Designing a minibinder against a bacterial nucleotidyl transferase domain

Much of this site is loop, where exposed backbone groups and charged side chains lie among hydrophobic ones. A binder has to cover the nonpolar surface while replacing the hydrogen bonds that polar groups lose when water is displaced. The target is a bacterial polymerase nucleotidyl transferase domain-containing protein, and the binder is a helical miniprotein of 94 residues.

Target sequence: MPVRSLNSSVLNWPDHHQVIDEFKKWAEKYKQVSNIIKIGYFGSYATSSYGVGSDLDVIIILNESDIPFNRRSTRFDLTSISVPADLVIYTEKEWNMMKNSKFHQYIENNAKWIK

Starting binder: SDKRLRRLLYLAYWAFRRALRFGGSREFLIKLMRIMIKLVKRLKDPEAKERQIRIALHYQRKFREKFGDYDFGKYEDIDENEDLDDLEEFLENV

The two are predicted to dock like this:
Amino acid sequence: MPVRSLNSSVLNWPDHHQVIDEFKKWAEKYKQVSNIIKIGYFGSYATSSYGVGSDLDVIIILNESDIPFNRRSTRFDLTSISVPADLVIYTEKEWNMMKNSKFHQYIENNAKWIK
Amino acid sequence: SDKRLRRLLYLAYWAFRRALRFGGSREFLIKLMRIMIKLVKRLKDPEAKERQIRIALHYQRKFREKFGDYDFGKYEDIDENEDLDDLEEFLENV
């Protein structure tokens, strides 16, 4: 893999305000989509524990989907965001079925929702 | 166009994350990294290119953490002229 500098241990990583602003801009086109119930971020950006190399963790709750769970994120394009972005997508039915899981509780306590 | 290139890059990133998580082969990950480089080199918008270089370097670091060092070669030396239809077919079917 070519790099700007293979000998640099410090990458030029975007400020967290930039990343959140890019995420909000990216999400604007989805705020009016009725099948998308909730859009938010979690993980290090939501808990202010981000650093160099931090991924943006995105969660979307859909009303329904005929796409298999493991392929849903391929229907989106997060490349306008300046850091690596990971996207997990549940239907509302699936999300409700997980209500007592540790992950569901973590998201409800820590995620930042913009829709 | 840059829109098509970014779409294909996103699929490569997605495939790479899945391969790391679910035990994809070293050779498969190397192939994905080479595809990322080829797509990034073809981007025309300098700001988009800068973002995608950063992201590709991040995945290179993840590869090294798991498999050790690998010489992908210099960015300038990588041939970017592969047919996008062939890349798209590959990425849509991983």

All structures here, and all verdicts on whether binding rises, falls or holds, are computed rather than measured. Each trial mutates the best design so far, called the parent, and is compared with it.

Trial 1. Binder R54, in helix 3, hydrogen bonds to the backbone of target N12 and S82 and lies against W13 and P14. What does R54->Y do? Result: The variant is predicted to bind far more weakly, and the parent stays. No reliable bound arrangement emerges. Tyrosine offers a packing surface, but probably cannot bridge separate loops as arginine's branched, hydrogen-donating tip does.

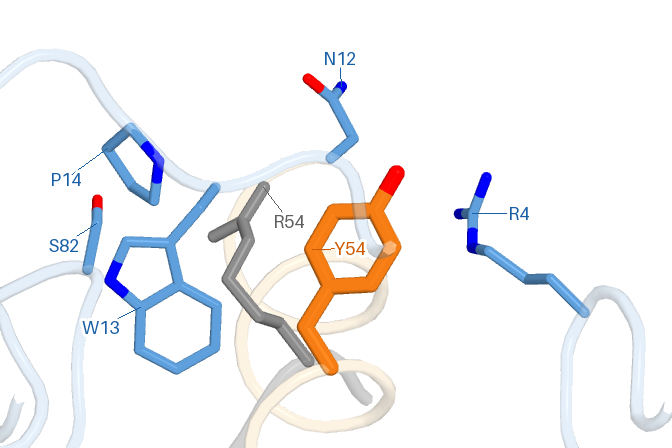
R54->Y laid onto the parent's pose near target R4, N12, W13, P14 and S82, with the old side chain gray, the new one orange and target residues blue. These views use one predicted model apiece and draw its polar contacts as dashes; the text counts only contacts that most of the models share.

Trial 2. Binder K74, in helix 4, has no steady contact with the target. What follows from K74->Q, which removes its charge? Result: The variant comes out far behind in the prediction and is dropped. Its position on the target is uncertain, and the contacts do not explain the loss.

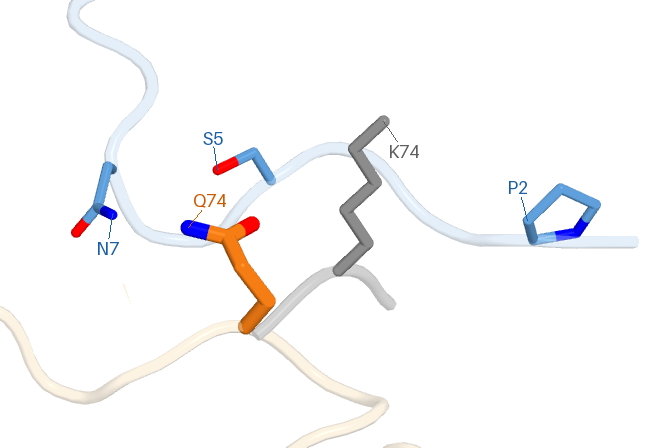
K74->Q with target P2, S5 and N7.

Trial 3. Binder R51, in helix 3, hydrogen bonds to the backbone of target T79 and rests on S80 and S82. How does R51->S fare? Result: The modelled interface improves, and this variant becomes the parent. S51 touches only target S82, which binder I55 now also reaches. A short side chain may let the helix settle against this loop, outweighing the lost hydrogen bond.

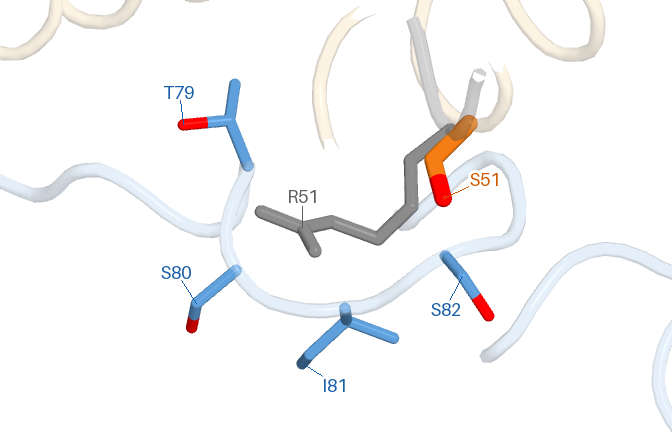
R51->S beside target T79, S80, I81 and S82.

Trial 4. Binder L57, in helix 3, leans on target L6. What happens when L57->A shortens it? Result: Predicted binding is about the same, so the parent keeps L57. Alanine still touches target L6, which suggests that leucine's extra carbons add little.

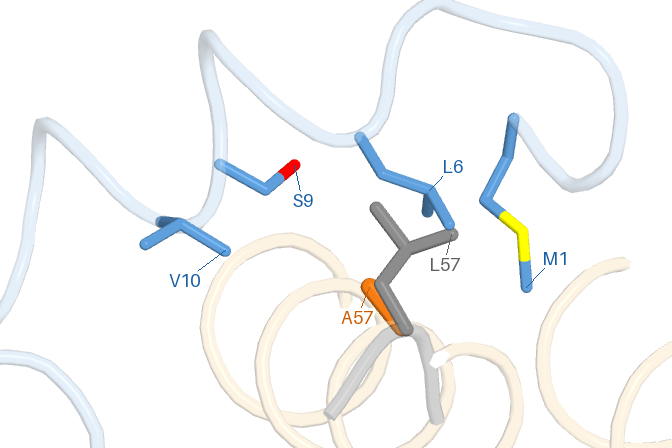
L57->A with target M1, L6, S9 and V10.

Trial 5. Binder R18 grazes target N70, and binder L57 touches target L6. Binder H58 lies against target W13, G53 and P84 and hydrogen bonds to D55. What do R18->I, L57->V and H58->F do together? Result: The modelled interface deteriorates sharply, and none is kept. The binder has no dependable placement. Phenylalanine cannot supply histidine's hydrogen bond, a plausible cost, but the effects of these mutations cannot be separated.

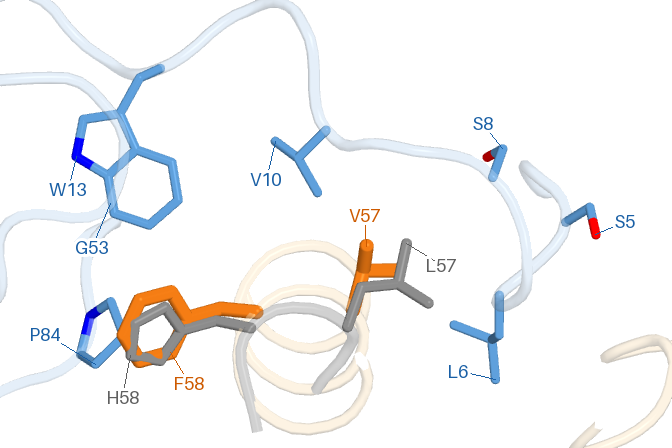
H58->F and L57->V near target L6, W13, G53 and P84.

Trial 6. Binder Y10, in helix 1, hydrogen bonds to the backbone of target S73 and covers F76, D77, L78 and T79. What is the effect of Y10->L? Result: Much weaker binding is predicted, and the parent stands. No convincing complex forms in the model. Leucine may cover polar loop atoms without offering them a hydrogen bond partner.

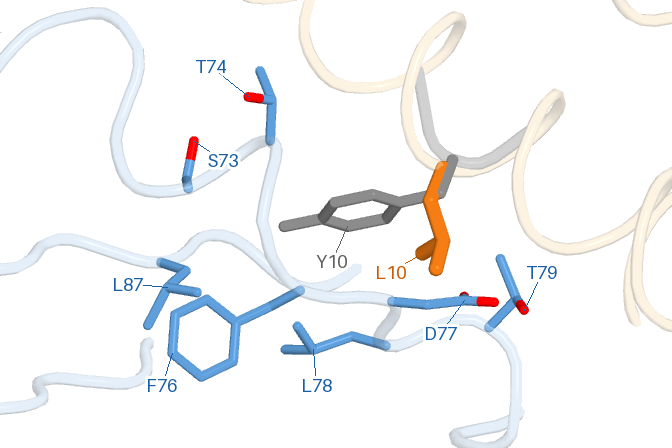
Y10->L laid onto the parent's pose near target S73, F76, D77, L78 and T79.

Trial 7. Binder R17, in helix 1, hydrogen bonds to the backbone of target A85 and lies against D86, forming a salt bridge. How does R17->Y compare? Result: It falls far behind in the prediction, so R17 remains. The bound geometry is left unresolved. A neutral, rigid ring probably cannot replace a flexible cation beside this acidic strand.

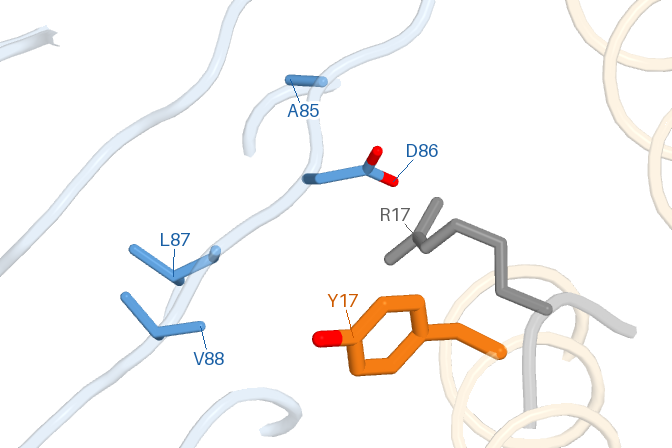
R17->Y beside target A85, D86, L87 and V88.

Trial 8. Binder L57 makes a nonpolar contact with target L6. What if L57->Q puts an amide there? Result: The variant is roughly level with the parent in the prediction and is not adopted. Q57 hydrogen bonds to the backbone of target S5 in place of the L6 contact. Either the exchange is even or neither interaction matters much.

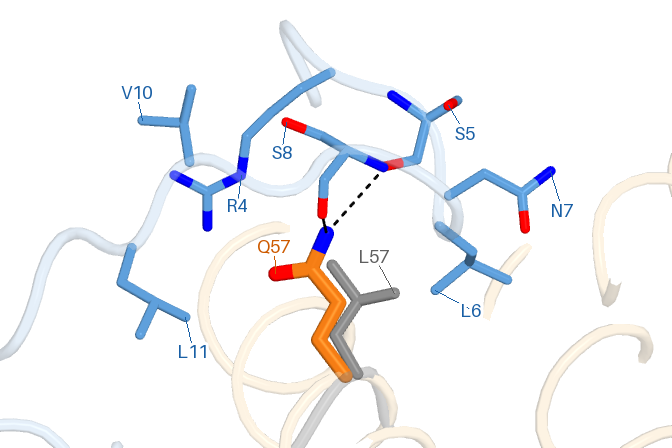
L57->Q near target R4, S5, L6, N7 and S8.

Trial 9. Binder R7 hydrogen bonds to the backbone of target T74. Binder Y13 and Q52 both touch target T79, and Q52 also bonds to its backbone. What comes of combining R7->E, Y13->D and Q52->L? Result: The variant is predicted to bind much more weakly and is set aside. It cannot be placed with confidence. Lost hydrogen bonds, lost ring packing and new negative charge near target D77 could each contribute.

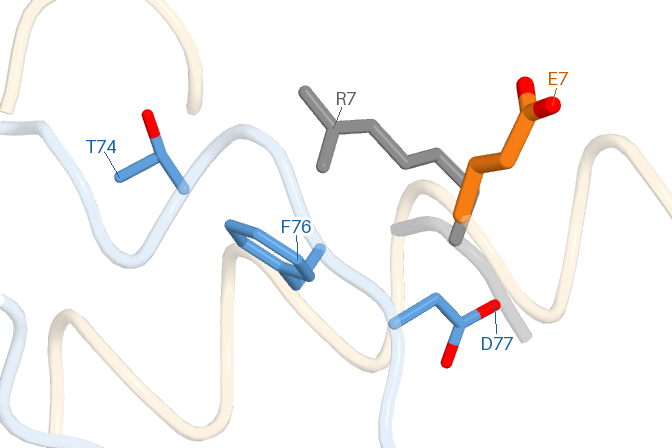
R7->E laid onto the parent's pose near target T74, F76 and D77.

Trial 10. Binder R54 links the backbones of target N12 and S82 while resting on W13 and P14. What does the aliphatic substitution R54->L do? Result: The modelled interface deteriorates greatly, and arginine stays. No clear binding mode appears. Together with the tyrosine trial, this suggests that packing alone cannot replace arginine's reach and hydrogen bonds.

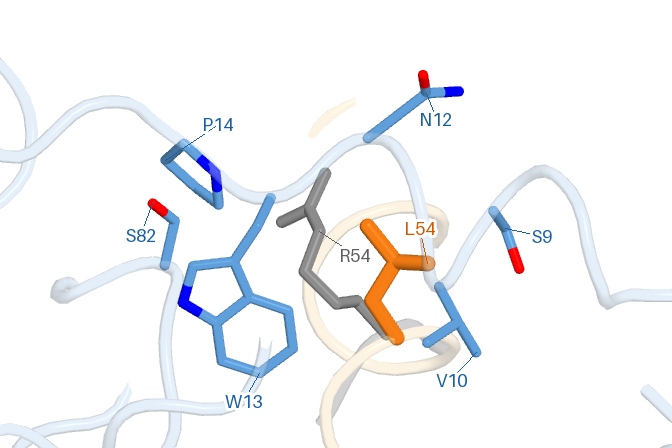
R54->L laid onto the parent's pose near target N12, W13, P14 and S82.

Trial 11. Binder Y10 spans target F76 to T79 and bonds to the S73 backbone, while binder R18 and K74 only brush target N70 and R4, respectively. How do Y10->E, R18->M and K74->M fare together? Result: They come out far behind in the prediction, leaving the parent unchanged. The model finds no reliable fit. Glutamate may be repelled by target D77, but losing binder K74 is already costly in trial 2, so the cause remains open.

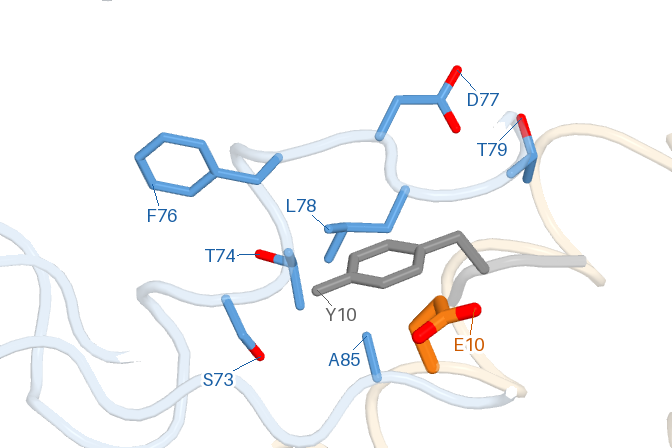
Y10->E near target S73, F76, D77, L78 and T79.

Trial 12. In the current parent, binder Y75 in helix 4 touches target M1. What happens when Y75->F removes its hydroxyl? Result: Predicted binding is essentially unchanged, and Y75 is retained. The phenylalanine contacts target L6 instead. The hydroxyl seems dispensable, and the ring appears to need no particular partner.

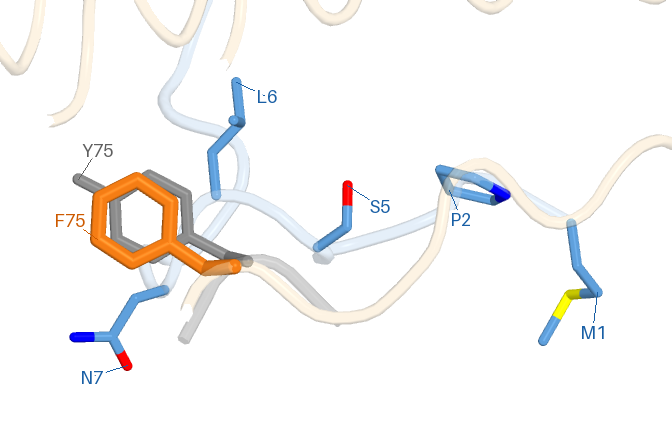
Y75->F with target M1, P2, S5, L6 and N7.

Trial 13. Binder R18, in helix 1, makes only glancing contact with target N70. What does R18->W do on its own? Result: Binding is predicted to be far weaker, and the mutation is discarded. The binder's placement becomes doubtful. The faint original contact does not explain this, although every variant with a hydrophobic residue here fares badly, hinting that charge or polarity matters.

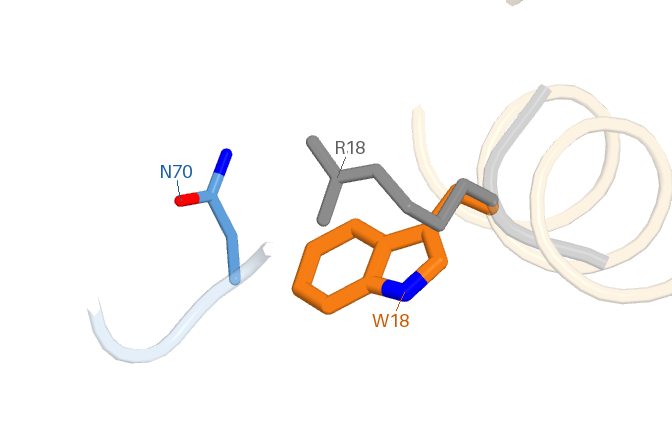
R18->W beside target N70.

Trial 14. Binder I55, in helix 3, sits against target S82, V83 and P84. How does the switch to its isomer, I55->L, turn out? Result: The modelled interface deteriorates severely, so the parent keeps I55. No trustworthy complex is obtained. Since size and hydrophobicity hardly change, side-chain shape is the likely cause.

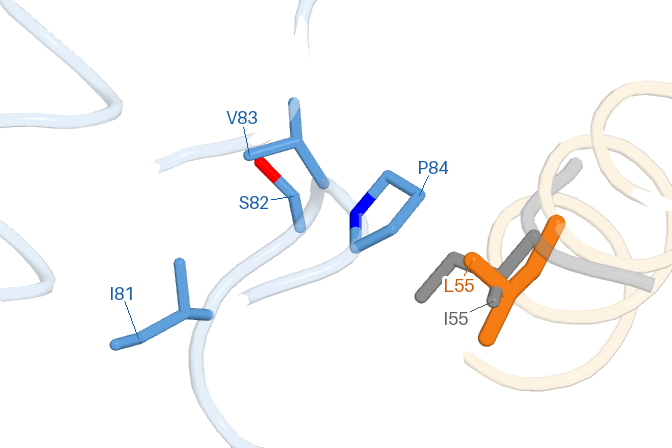
I55->L beside target I81, S82, V83 and P84.

Trial 15. Binder Y13 touches target T79, binder R54 bridges target N12 and S82 alongside W13 and P14, and the backbone of binder E92 bonds to target R71. What follows from Y13->M, R54->P and E92->A? Result: The combination lands far behind in the prediction and is not carried forward. Its bound orientation is uncertain. Proline is a reasonable suspect, since it disrupts helices and the other R54 replacements also do poorly, but this trial does not isolate it.

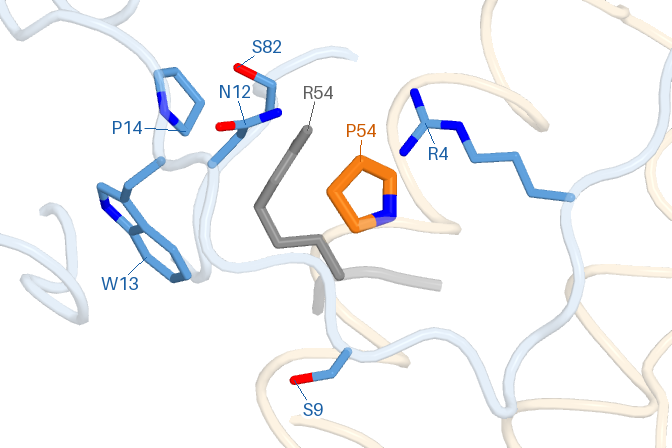
R54->P near target N12, W13, P14 and S82.

Trial 16. Binder Y10 lays its ring across target F76 to T79 and bonds to the S73 backbone. What is the effect of Y10->S? Result: The variant is predicted to bind more tightly and becomes the parent. S10 hydrogen bonds to the backbone of target F76 and touches D77. Binder W14 gains a bond to the target N70 backbone, and binder R18 now rests on N70. Binder I55 loses contact with target S82, as does binder H58 with target W13. Unlike leucine or glutamate, serine retains a neutral hydrogen bond donor, and its small size may let helix 1 seat more favorably.

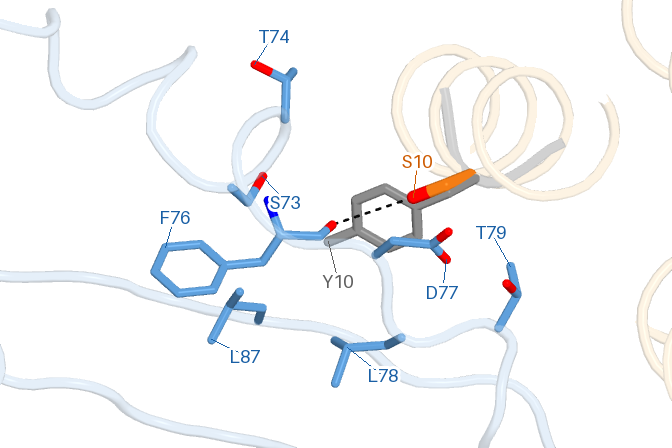
Y10->S near target S73, F76, D77, L78 and T79.

Trial 17. Binder R6 touches and hydrogen bonds to target T79, binder I53 contacts target L6, and binder I55 rests on target V83 and P84. What do R6->Q, I53->Q and I55->W do together? Result: The variant comes out ahead in the prediction, and all three mutations enter the parent. The binder shifts on the target. W55 lies against target L78, T79, V83, P84 and A85 and hydrogen bonds to the backbone of I81 and V83. Binder Q6 bonds to both the side chain and backbone of target T79, while binder Q53 has no lasting contact. Binder W14 now touches target S73 and bonds to the S73 and F76 backbones instead of N70. Binder S10 loses its bond to target F76, and binder L11 leaves target T74. Tryptophan's broad ring and NH group, both absent from leucine, may suit this partly nonpolar loop, but no mutation can take sole credit.

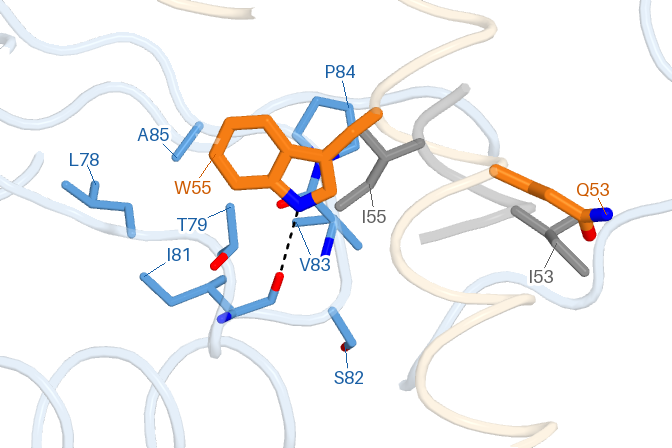
I55->W and I53->Q with target L78, T79, I81, V83, P84 and A85.

Trial 18. Binder S51 sits against target S82. How does S51->K fare? Result: The modelled interface deteriorates markedly, and serine stays. No well-defined complex emerges. Since serine also beats arginine here, a long, positively charged side chain probably fits poorly beside this loop.

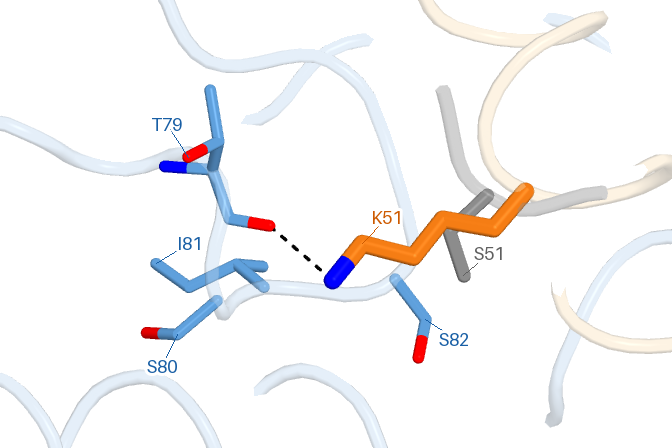
S51->K beside target T79, S80, I81 and S82.

The best design overall comes from trial 17 and carries R6->Q, Y10->S, R51->S, I53->Q and I55->W. It is predicted to bind far more tightly than the starting design, and its interface is modelled with confidence.

Final binder: SDKRLQRLLSLAYWAFRRALRFGGSREFLIKLMRIMIKLVKRLKDPEAKESQQRWALHYQRKFREKFGDYDFGKYEDIDENEDLDDLEEFLENV

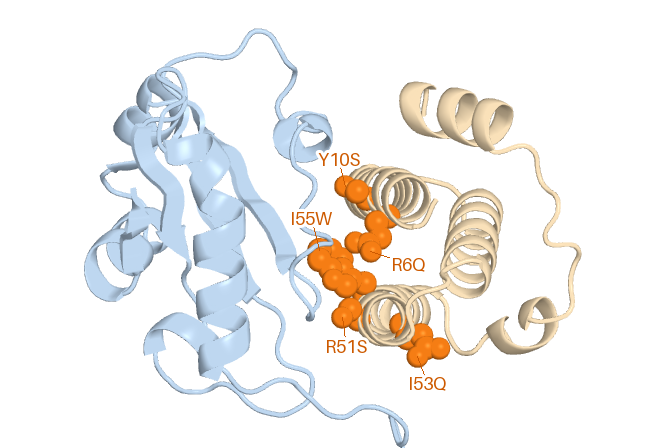
The whole final complex, with the target pale blue, the binder pale orange and side chains that differ from the start as orange spheres.

What does this target want from a binder? The predictions favor helices 1 and 3 gripping its loops with side chains that combine packing with hydrogen bonds to the backbone. On helix 3, that means arginine at 54 to bridge target N12 and S82, and a small serine at 51. Tryptophan at 55 covers much of target L78 to A85, although its benefit is seen only alongside other mutations. Binder Q52 bonds to target T79 and binder H58 meets target D55 and P84, but neither is tested alone.

On helix 1, the predictions favor a small, polar residue at 10 and arginines at 17 and 18, which in the final model bond to the target L87 backbone and to target T74, respectively. Binder W14, never mutated, packs and bonds around target S73 to F76. Binder Q6 and Y13 meet target T79, and binder R7 bonds to the target T74 backbone.

The predictions argue against the aromatic or aliphatic replacements tried for binder R17, R18 and R54, against leucine at 10 or 55, and against a long cation at 51. They also favor keeping binder K74, for reasons the contacts do not reveal. There is more freedom at binder 57, which accepts alanine or glutamine, and at 75, which accepts phenylalanine, with little change in predicted binding.